Q: What is the target, and what is the starting design?

A: The target is a pentapeptide repeat-containing protein from Gammaproteobacteria, possibly a single domain of it, and the binder is an antibody Fv. Every structure and outcome here is computed, with no binding measured.

Q: These are the sequences, numbered sequentially along each chain.

Target: MRNLFAPSLVGLRLQKSSFLFAKFRDCLFEETELRKSDFTESEFYNTEFRHCDLSRCDFSLTDGLDINHEINNISSMKIHQDAGFIILRRMGVIIS

Starting design: VH: QVQLVESGAEVKKPGSSVKVSCKASGGNFDDLIISWVRQAPGRGLEWMGRFRVYRSTPNYAQNFPGRVTITADKSTSTVYMELRSLTSDDTAVYYCARTLNGRYFPVWGQGTMVTVSS VL: AIRMTQSPSTLSASVGDRVTITCRASQTIDDVLAWYQQKPGKAPKLLIYDSDILDSGVPSRFSGSGSGTEFTLTISSLQPDDFATYYCQQADPDYPLTFGQGTRLEIK

How does the antibody sit?

A: VH sets arginines against the target's Glu30, Glu31, Glu33 and Asp53, while its CDR-H3 lies on His51, Cys52 and Asn73. VL sets aspartates against the target's Arg13, Arg35, Lys36 and Arg56. Below, binder residues are marked VH or VL, and unmarked residues belong to the target.

Q: VL Ile53, in CDR-L2, rests on Ser75. Is predicted binding lower or higher after VL Ile53 to Leu?

A: Neither; essentially the same. Leucine only grazes Ser75, while framework VL Tyr49 gains a hydrogen bond to it. The side chain's exact shape seems to matter little. The starting design remains the parent, the best so far, on which the next replacement is made.

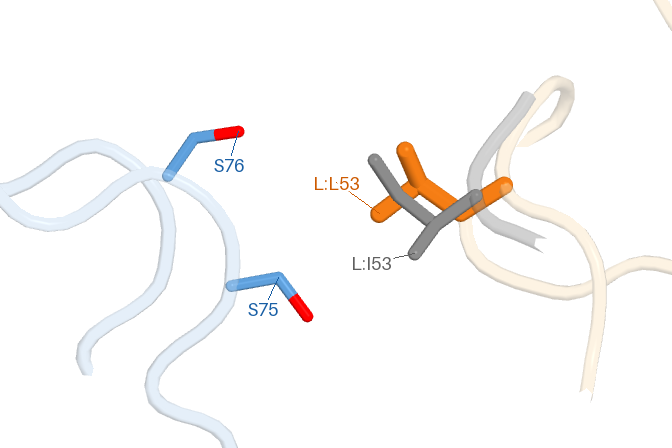
VL Ile53 to Leu near Ser75 and Ser76, with the old side chain gray, the new one orange and target residues blue. Only one of the repeated predictions is pictured each time, with dashes for its possible hydrogen bonds; the description keeps to bonds found in a majority of the models.

Q: VH Ile33, in CDR-H1, lies against Glu31 and His51. Would a VH Ile33 to Trp design be expected to bind more weakly than the parent, or more strongly?

A: More weakly, most likely. The model cannot place this design with confidence, so its contacts are unknown. The indole may simply be too large for the space. Isoleucine stays.

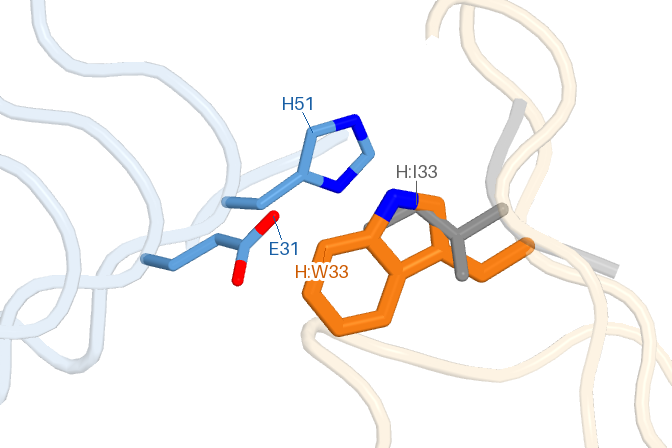
VH Ile33 to Trp, with the target's Glu31 and His51.

Q: VH Arg52, in CDR-H2, forms a salt bridge with Glu31, and VL Pro93, in CDR-L3, leans on Arg13 and Glu33. With VH Arg52 to Tyr and VL Pro93 to Ser together, which word fits the predicted binding: stronger or weaker?

A: Neither; about equal, so the parent stands. Tyrosine lies against Glu31 without a charge pair, and serine hardly reaches proline's partners. VH Tyr54 gains a hydrogen bond to Glu31, which may compensate, but the two replacements' effects cannot be separated.

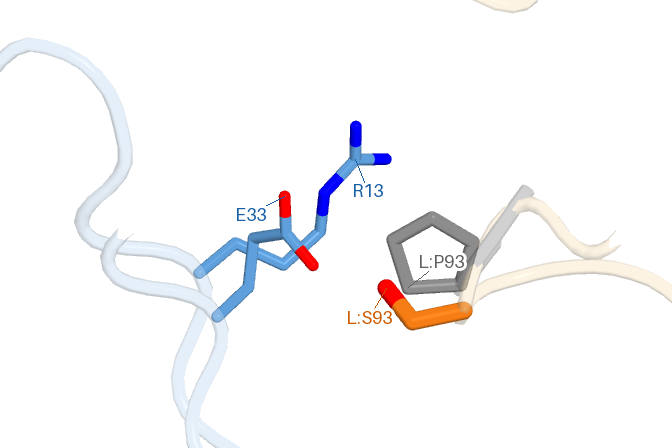
VL Pro93 to Ser, with the target's Arg13 and Glu33.

Q: Back at VH Ile33, against Glu31 and His51, is the target predicted to be bound less tightly after VH Ile33 to Gln?

A: No, about equally tightly, and the parent is unchanged. Glutamine only brushes those residues, while VH Tyr54 leaves Arg50 to engage both. The position appears to accept a polar side chain more readily than a bulky one.

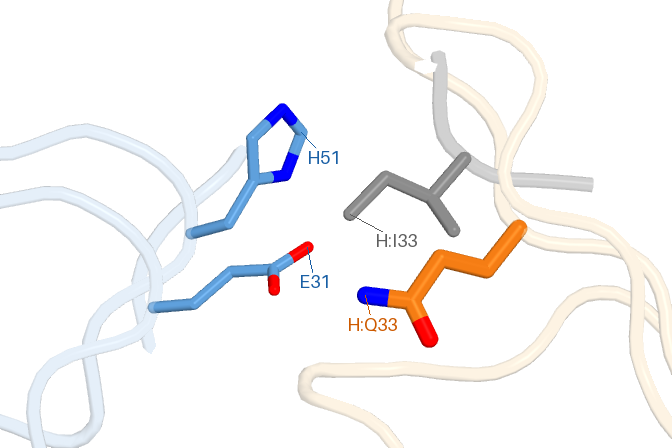
VH Ile33 to Gln, with the target's Glu31 and His51.

Q: VH Asn101, in CDR-H3, sits on His51, Cys52 and Asn73. Might VH Asn101 to Val be expected to bind more poorly?

A: No; it should bind better, and it becomes the parent. Valine nestles against His51, Asn72 and Asn73. VH Tyr54 again moves to Glu31 and His51, and VH Arg55 adds a salt bridge to Glu31. Asparagine had no hydrogen bond to the target, so a nonpolar side chain probably fills the spot at less cost in shedding water.

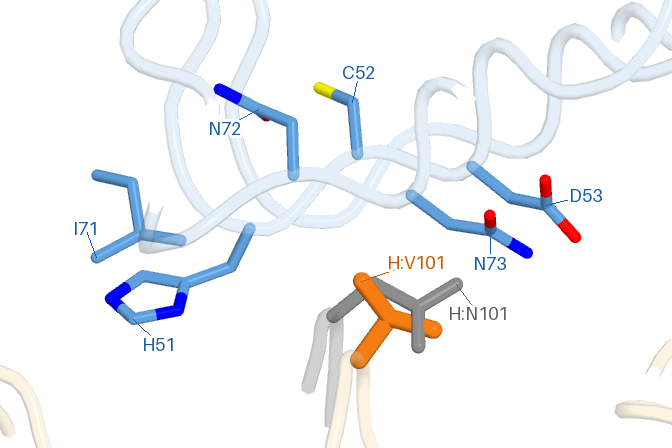
VH Asn101 to Val among the target's His51, Cys52, Asp53, Ile71, Asn72 and Asn73.

Q: VH Arg52 lies against Glu31 and pairs with its charge. Would VH Arg52 to Lys count as affinity-maturing in the model?

A: Yes, predicted affinity rises, and this design is the new parent. Lysine keeps the same packing and salt bridge, so the contacts do not explain the gain. Its smaller charged tip might fit more easily where VH Tyr54 and VH Arg55 also reach Glu31.

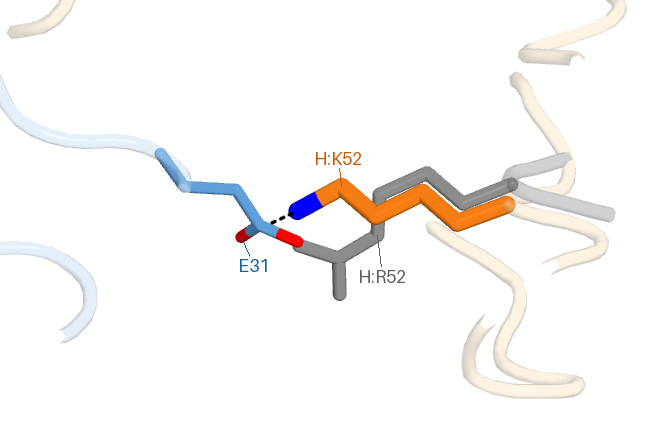
VH Arg52 to Lys, with the target's Glu31.

Q: VL Asp94, in CDR-L3, makes a salt bridge with Arg13. Is computed binding lower or higher after VL Asp94 to Glu?

A: Essentially the same. The longer glutamate keeps the bridge and also lies along Arg13. Either acid appears to serve, and the parent keeps aspartate.

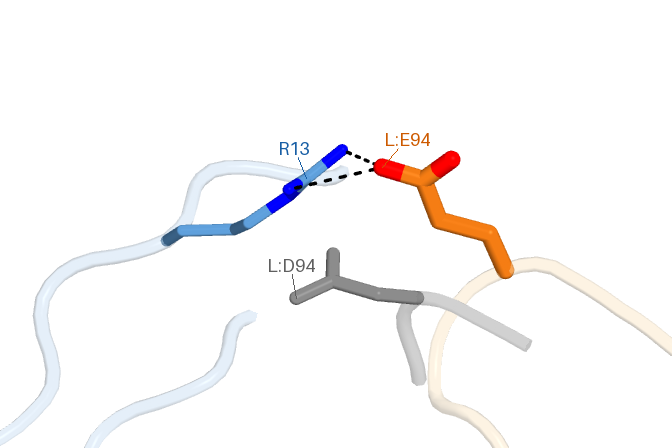
VL Asp94 to Glu, with the target's Arg13.

Q: VH Pro58, in CDR-H2, has no lasting contact with the target. Would VH Pro58 to Ala be predicted to bind more weakly than the parent, or more strongly?

A: Probably neither; roughly equal. Alanine stays out of contact too, and the loop apparently does not depend on proline's rigidity. The replacement is not kept.

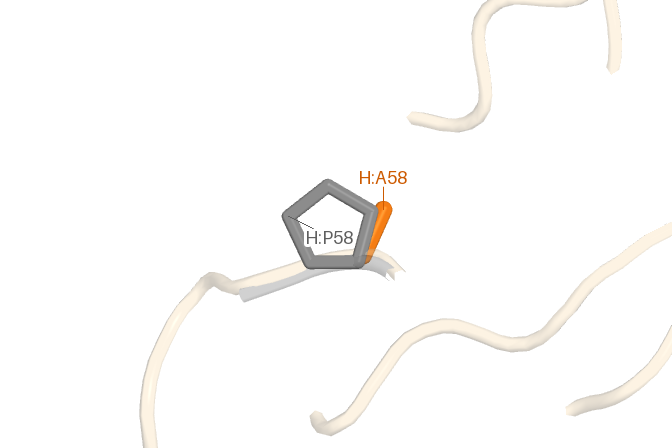
VH Pro58 to Ala, with no target residue close enough to draw.

Q: VH Arg55, in CDR-H2, forms salt bridges with Glu30 and Glu31. For VH Arg55 to Tyr, is the prediction stronger or weaker binding?

A: Much weaker, so arginine stays. Tyrosine touches Glu30 and hydrogen-bonds to it, but both bridges vanish, and VH Tyr54 swaps Glu31 and His51 for Arg50. A neutral hydroxyl is probably a poor substitute for a positive charge beside these carboxylates.

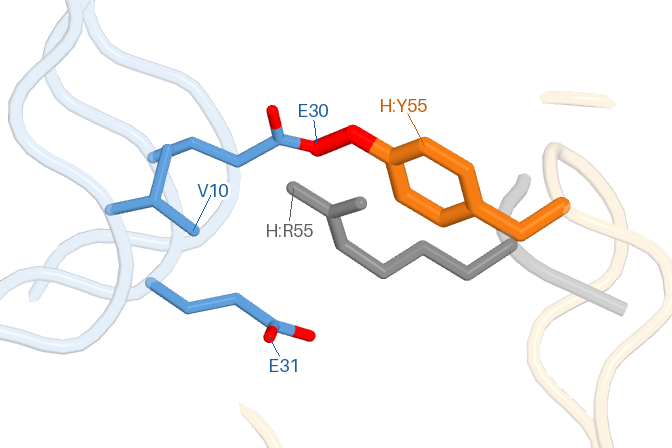
VH Arg55 to Tyr, with the target's Val10, Glu30 and Glu31.

Q: VH Val53, in the same loop, makes no consistent target contact. In the model, is the target bound less tightly after VH Val53 to Pro?

A: No, about as tightly. Proline also stays clear of the target, and the loop seems to accommodate its restricted backbone. The parent carries on unchanged.

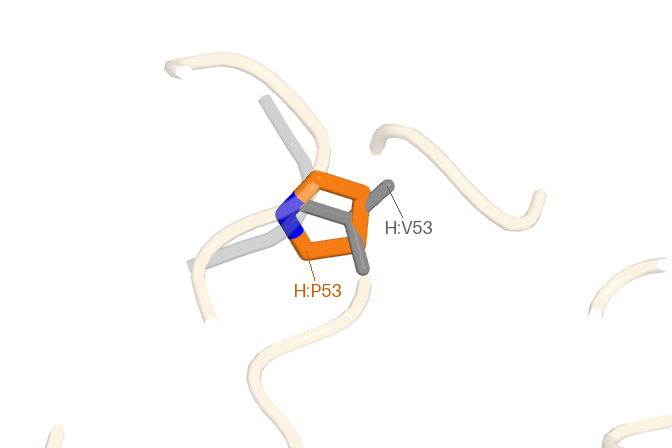
VH Val53 to Pro, with no target residue near enough to show.

Q: In the parent, VH Leu100 of CDR-H3 only skims Glu70, Ile71 and Asn72. Might VH Leu100 to Ala be expected to bind more poorly?

A: Yes, poorer binding is expected, and leucine is retained. Alanine loses touch with the target. Although VH Val101 gains packing, the hydrogen bond from VH Arg98 to the Glu70 backbone disappears, as does the backbone hydrogen bond between VH Asp31 and His51. Leucine's bulk may help hold its neighbors in position.

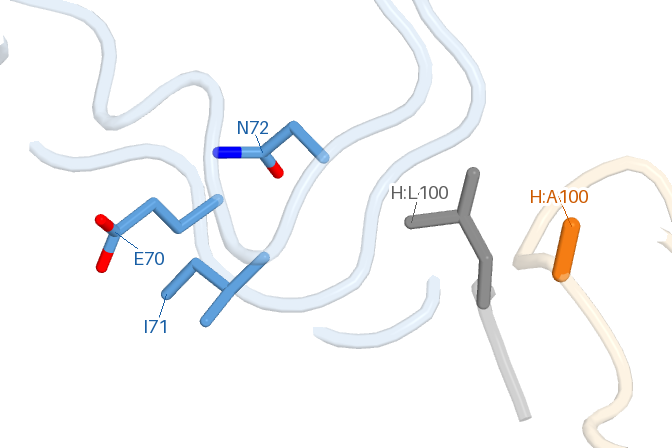
VH Leu100 to Ala, with the target's Glu70, Ile71 and Asn72.

Q: VH Pro106, in CDR-H3, has no regular target contact, and VL Val32, in CDR-L1, rests against Arg35. Would VH Pro106 to Leu together with VL Val32 to Tyr be predicted to mature affinity?

A: Yes, modelled affinity improves, and both enter the parent. Tyrosine lies against Arg35, while the leucine remains off the target. VH Leu100 now meets Asn73, VH Val101 trades Asn73 for Cys52, and VL Pro93 gains a backbone hydrogen bond to Arg13. An aromatic ring often suits an arginine, and the leucine could reshape CDR-H3, but neither can be credited alone.

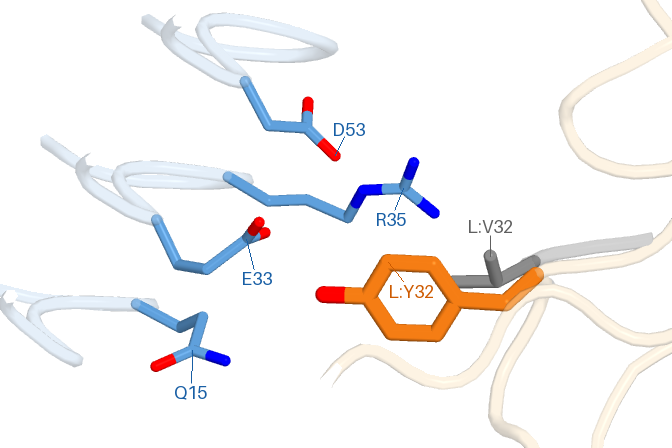
VL Val32 to Tyr, with the target's Gln15, Glu33, Arg35 and Asp53.

Q: VH Lys52 touches Glu31 and forms a salt bridge with it. Is predicted binding lower or higher after the reversal, VH Lys52 to Arg?

A: Lower, so lysine stays. Arginine makes the same contacts with Glu31, and a little packing is even added elsewhere. The contacts again offer no explanation, but the preference for lysine holds in both backgrounds.

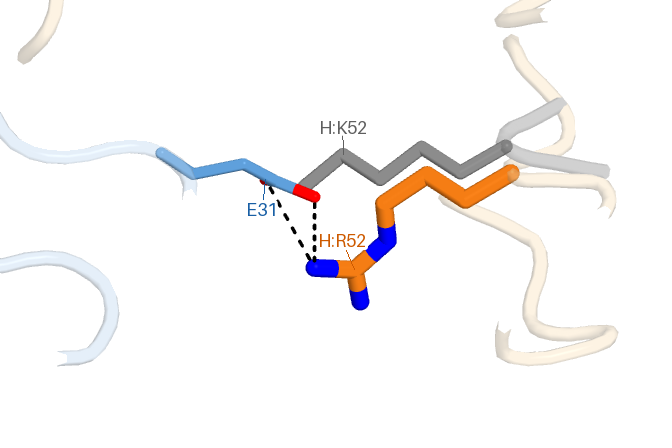
VH Lys52 to Arg, with the target's Glu31.

Q: VL Asp31, in CDR-L1, pairs with Arg35 and Arg56. VL Asp50, in CDR-L2, pairs with Arg35 and hydrogen-bonds to Asn73, Ser75 and, through backbone, Arg56. Would VL Asp31 to Pro with VL Asp50 to Tyr be expected to bind more weakly than the parent, or more strongly?

A: Far more weakly, most likely, and neither is kept. No reliable arrangement of the complex emerges. Removing both acids from a basic patch is a plausible cause, though proline's stiffness or tyrosine's size could contribute.

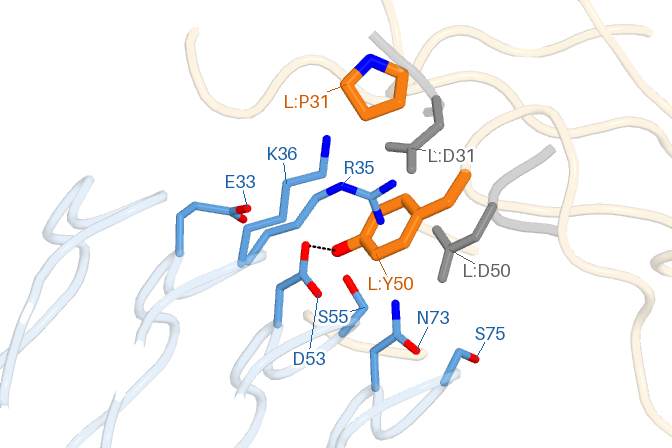
VL Asp50 to Tyr and VL Asp31 to Pro, with the target's Glu33, Arg35, Lys36, Asp53, Ser55, Asn73 and Ser75.

Q: Take VL Asp31 alone, with its bridges to Arg35 and Arg56. Which word fits the predicted binding of VL Asp31 to Lys: stronger or weaker?

A: Weaker, by a wide margin. Lysine loses the bridges and brings a positive charge close to Arg56. New salt bridges from VL Asp30 to Arg35 and VL Asp50 to Arg56 apparently cannot offset the loss and the likely repulsion. The parent stands.

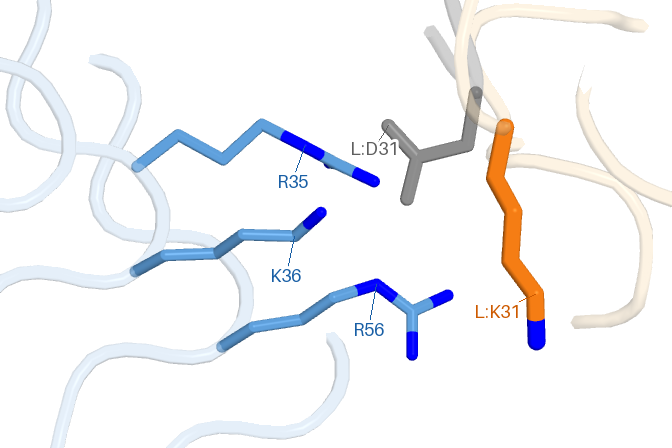
VL Asp31 to Lys, with the target's Arg35, Lys36 and Arg56.

Q: VH Arg55 still bridges Glu30 and Glu31. On the present parent, is the target predicted to be bound less tightly after VH Arg55 to Tyr?

A: Yes, far less tightly, and arginine is kept. As before, tyrosine hydrogen-bonds to Glu30 while VH Tyr54 lets go of Glu31 and His51. The repeat supports the need for a positive charge here.

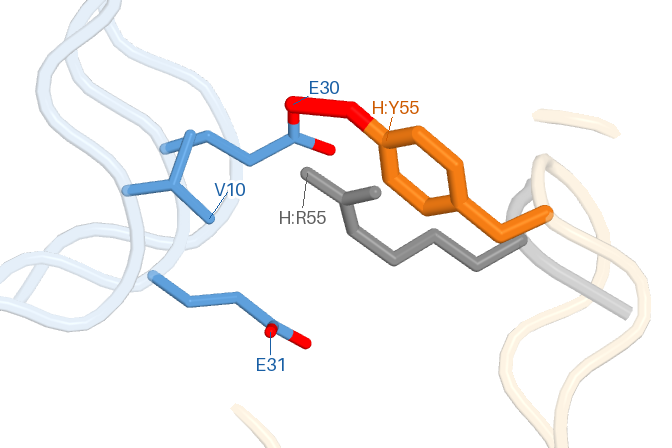
VH Arg55 to Tyr on the updated parent, with the target's Val10, Glu30 and Glu31.

Q: Might VL Asp31 to Val, at the residue paired with Arg35 and Arg56, be expected to bind more poorly?

A: Yes, poorer binding is expected, though the drop is smaller than with lysine. Valine scarcely reaches Arg35, and nearby contacts go too, including VL Asp30 with Lys36 and VL Tyr32 with Arg35. This suggests that removing the negative charge costs something and reversing it costs more. Aspartate stays.

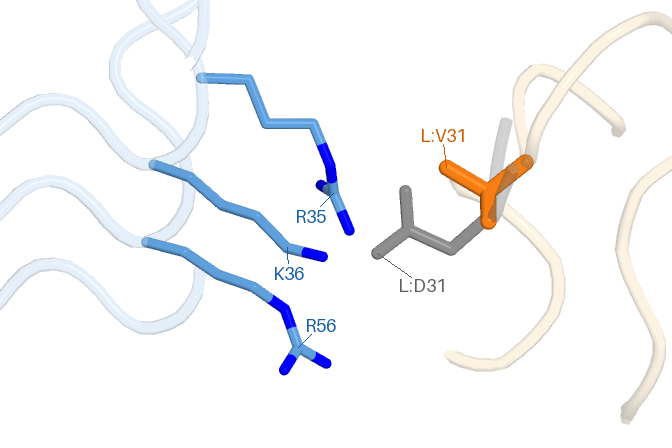
VL Asp31 to Val, with the target's Arg35, Lys36 and Arg56.

Q: VL Ile53 still rests on Ser75. Would VL Ile53 to Pro be affinity-maturing in the model?

A: No, predicted affinity stays flat, and the parent is retained. Proline makes only glancing contact with Arg56, Ser75 and Ser76. As with leucine, little seems to depend on this packing.

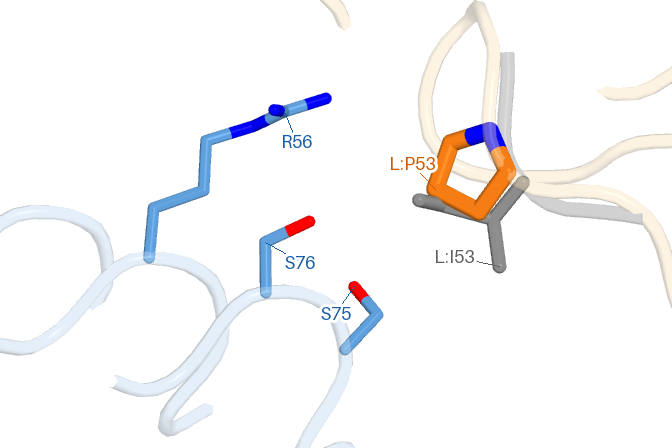
VL Ile53 to Pro, with the target's Arg56, Ser75 and Ser76.

Q: Which design is best overall?

A: The one carrying VH Arg52 to Lys, VH Asn101 to Val, VH Pro106 to Leu and VL Val32 to Tyr. It is predicted to bind far better than the start, with a confidently modelled interface.

Final design: VH: QVQLVESGAEVKKPGSSVKVSCKASGGNFDDLIISWVRQAPGRGLEWMGRFKVYRSTPNYAQNFPGRVTITADKSTSTVYMELRSLTSDDTAVYYCARTLVGRYFLVWGQGTMVTVSS VL: AIRMTQSPSTLSASVGDRVTITCRASQTIDDYLAWYQQKPGKAPKLLIYDSDILDSGVPSRFSGSGSGTEFTLTISSLQPDDFATYYCQQADPDYPLTFGQGTRLEIK

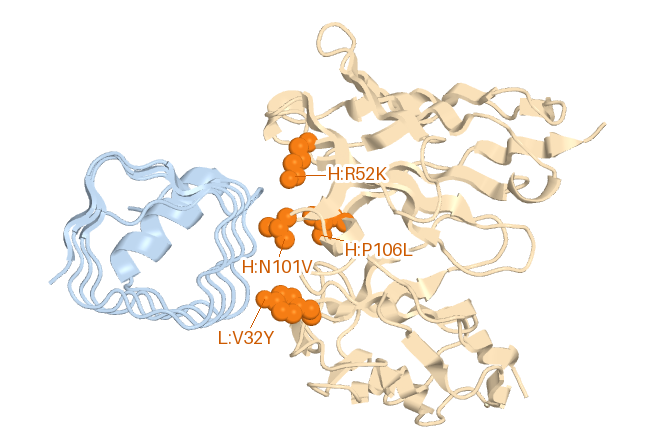
The whole final complex, with the target pale blue, the binder pale orange and side chains that differ from the start as orange spheres.

Q: What does this target want from a binder?

A: The predictions favor matching its charged patches. Facing Glu30 and Glu31, they favor arginine at VH 55 and lysine over arginine at VH 52. Facing Arg35 and Arg56, they favor aspartate at VL 31. VL Asp50 and VH Arg103, which bridges Glu33 and Asp53, fit the same pattern, though neither is tested alone. Either acid at VL 94 suits Arg13.

Against His51, Cys52, Asn72 and Asn73, they favor nonpolar packing from CDR-H3: compact valine at VH 101 and leucine's bulk at VH 100. VL Tyr32 and VH Leu106 are supported only as a pair. VH 53, VH 58 and VL 53 tolerate the replacements tried, without gain.

The predictions argue against tryptophan at VH 33, shrinking VH 100 to alanine and, above all, losing the positive charge at VH 55 or putting one at VL 31.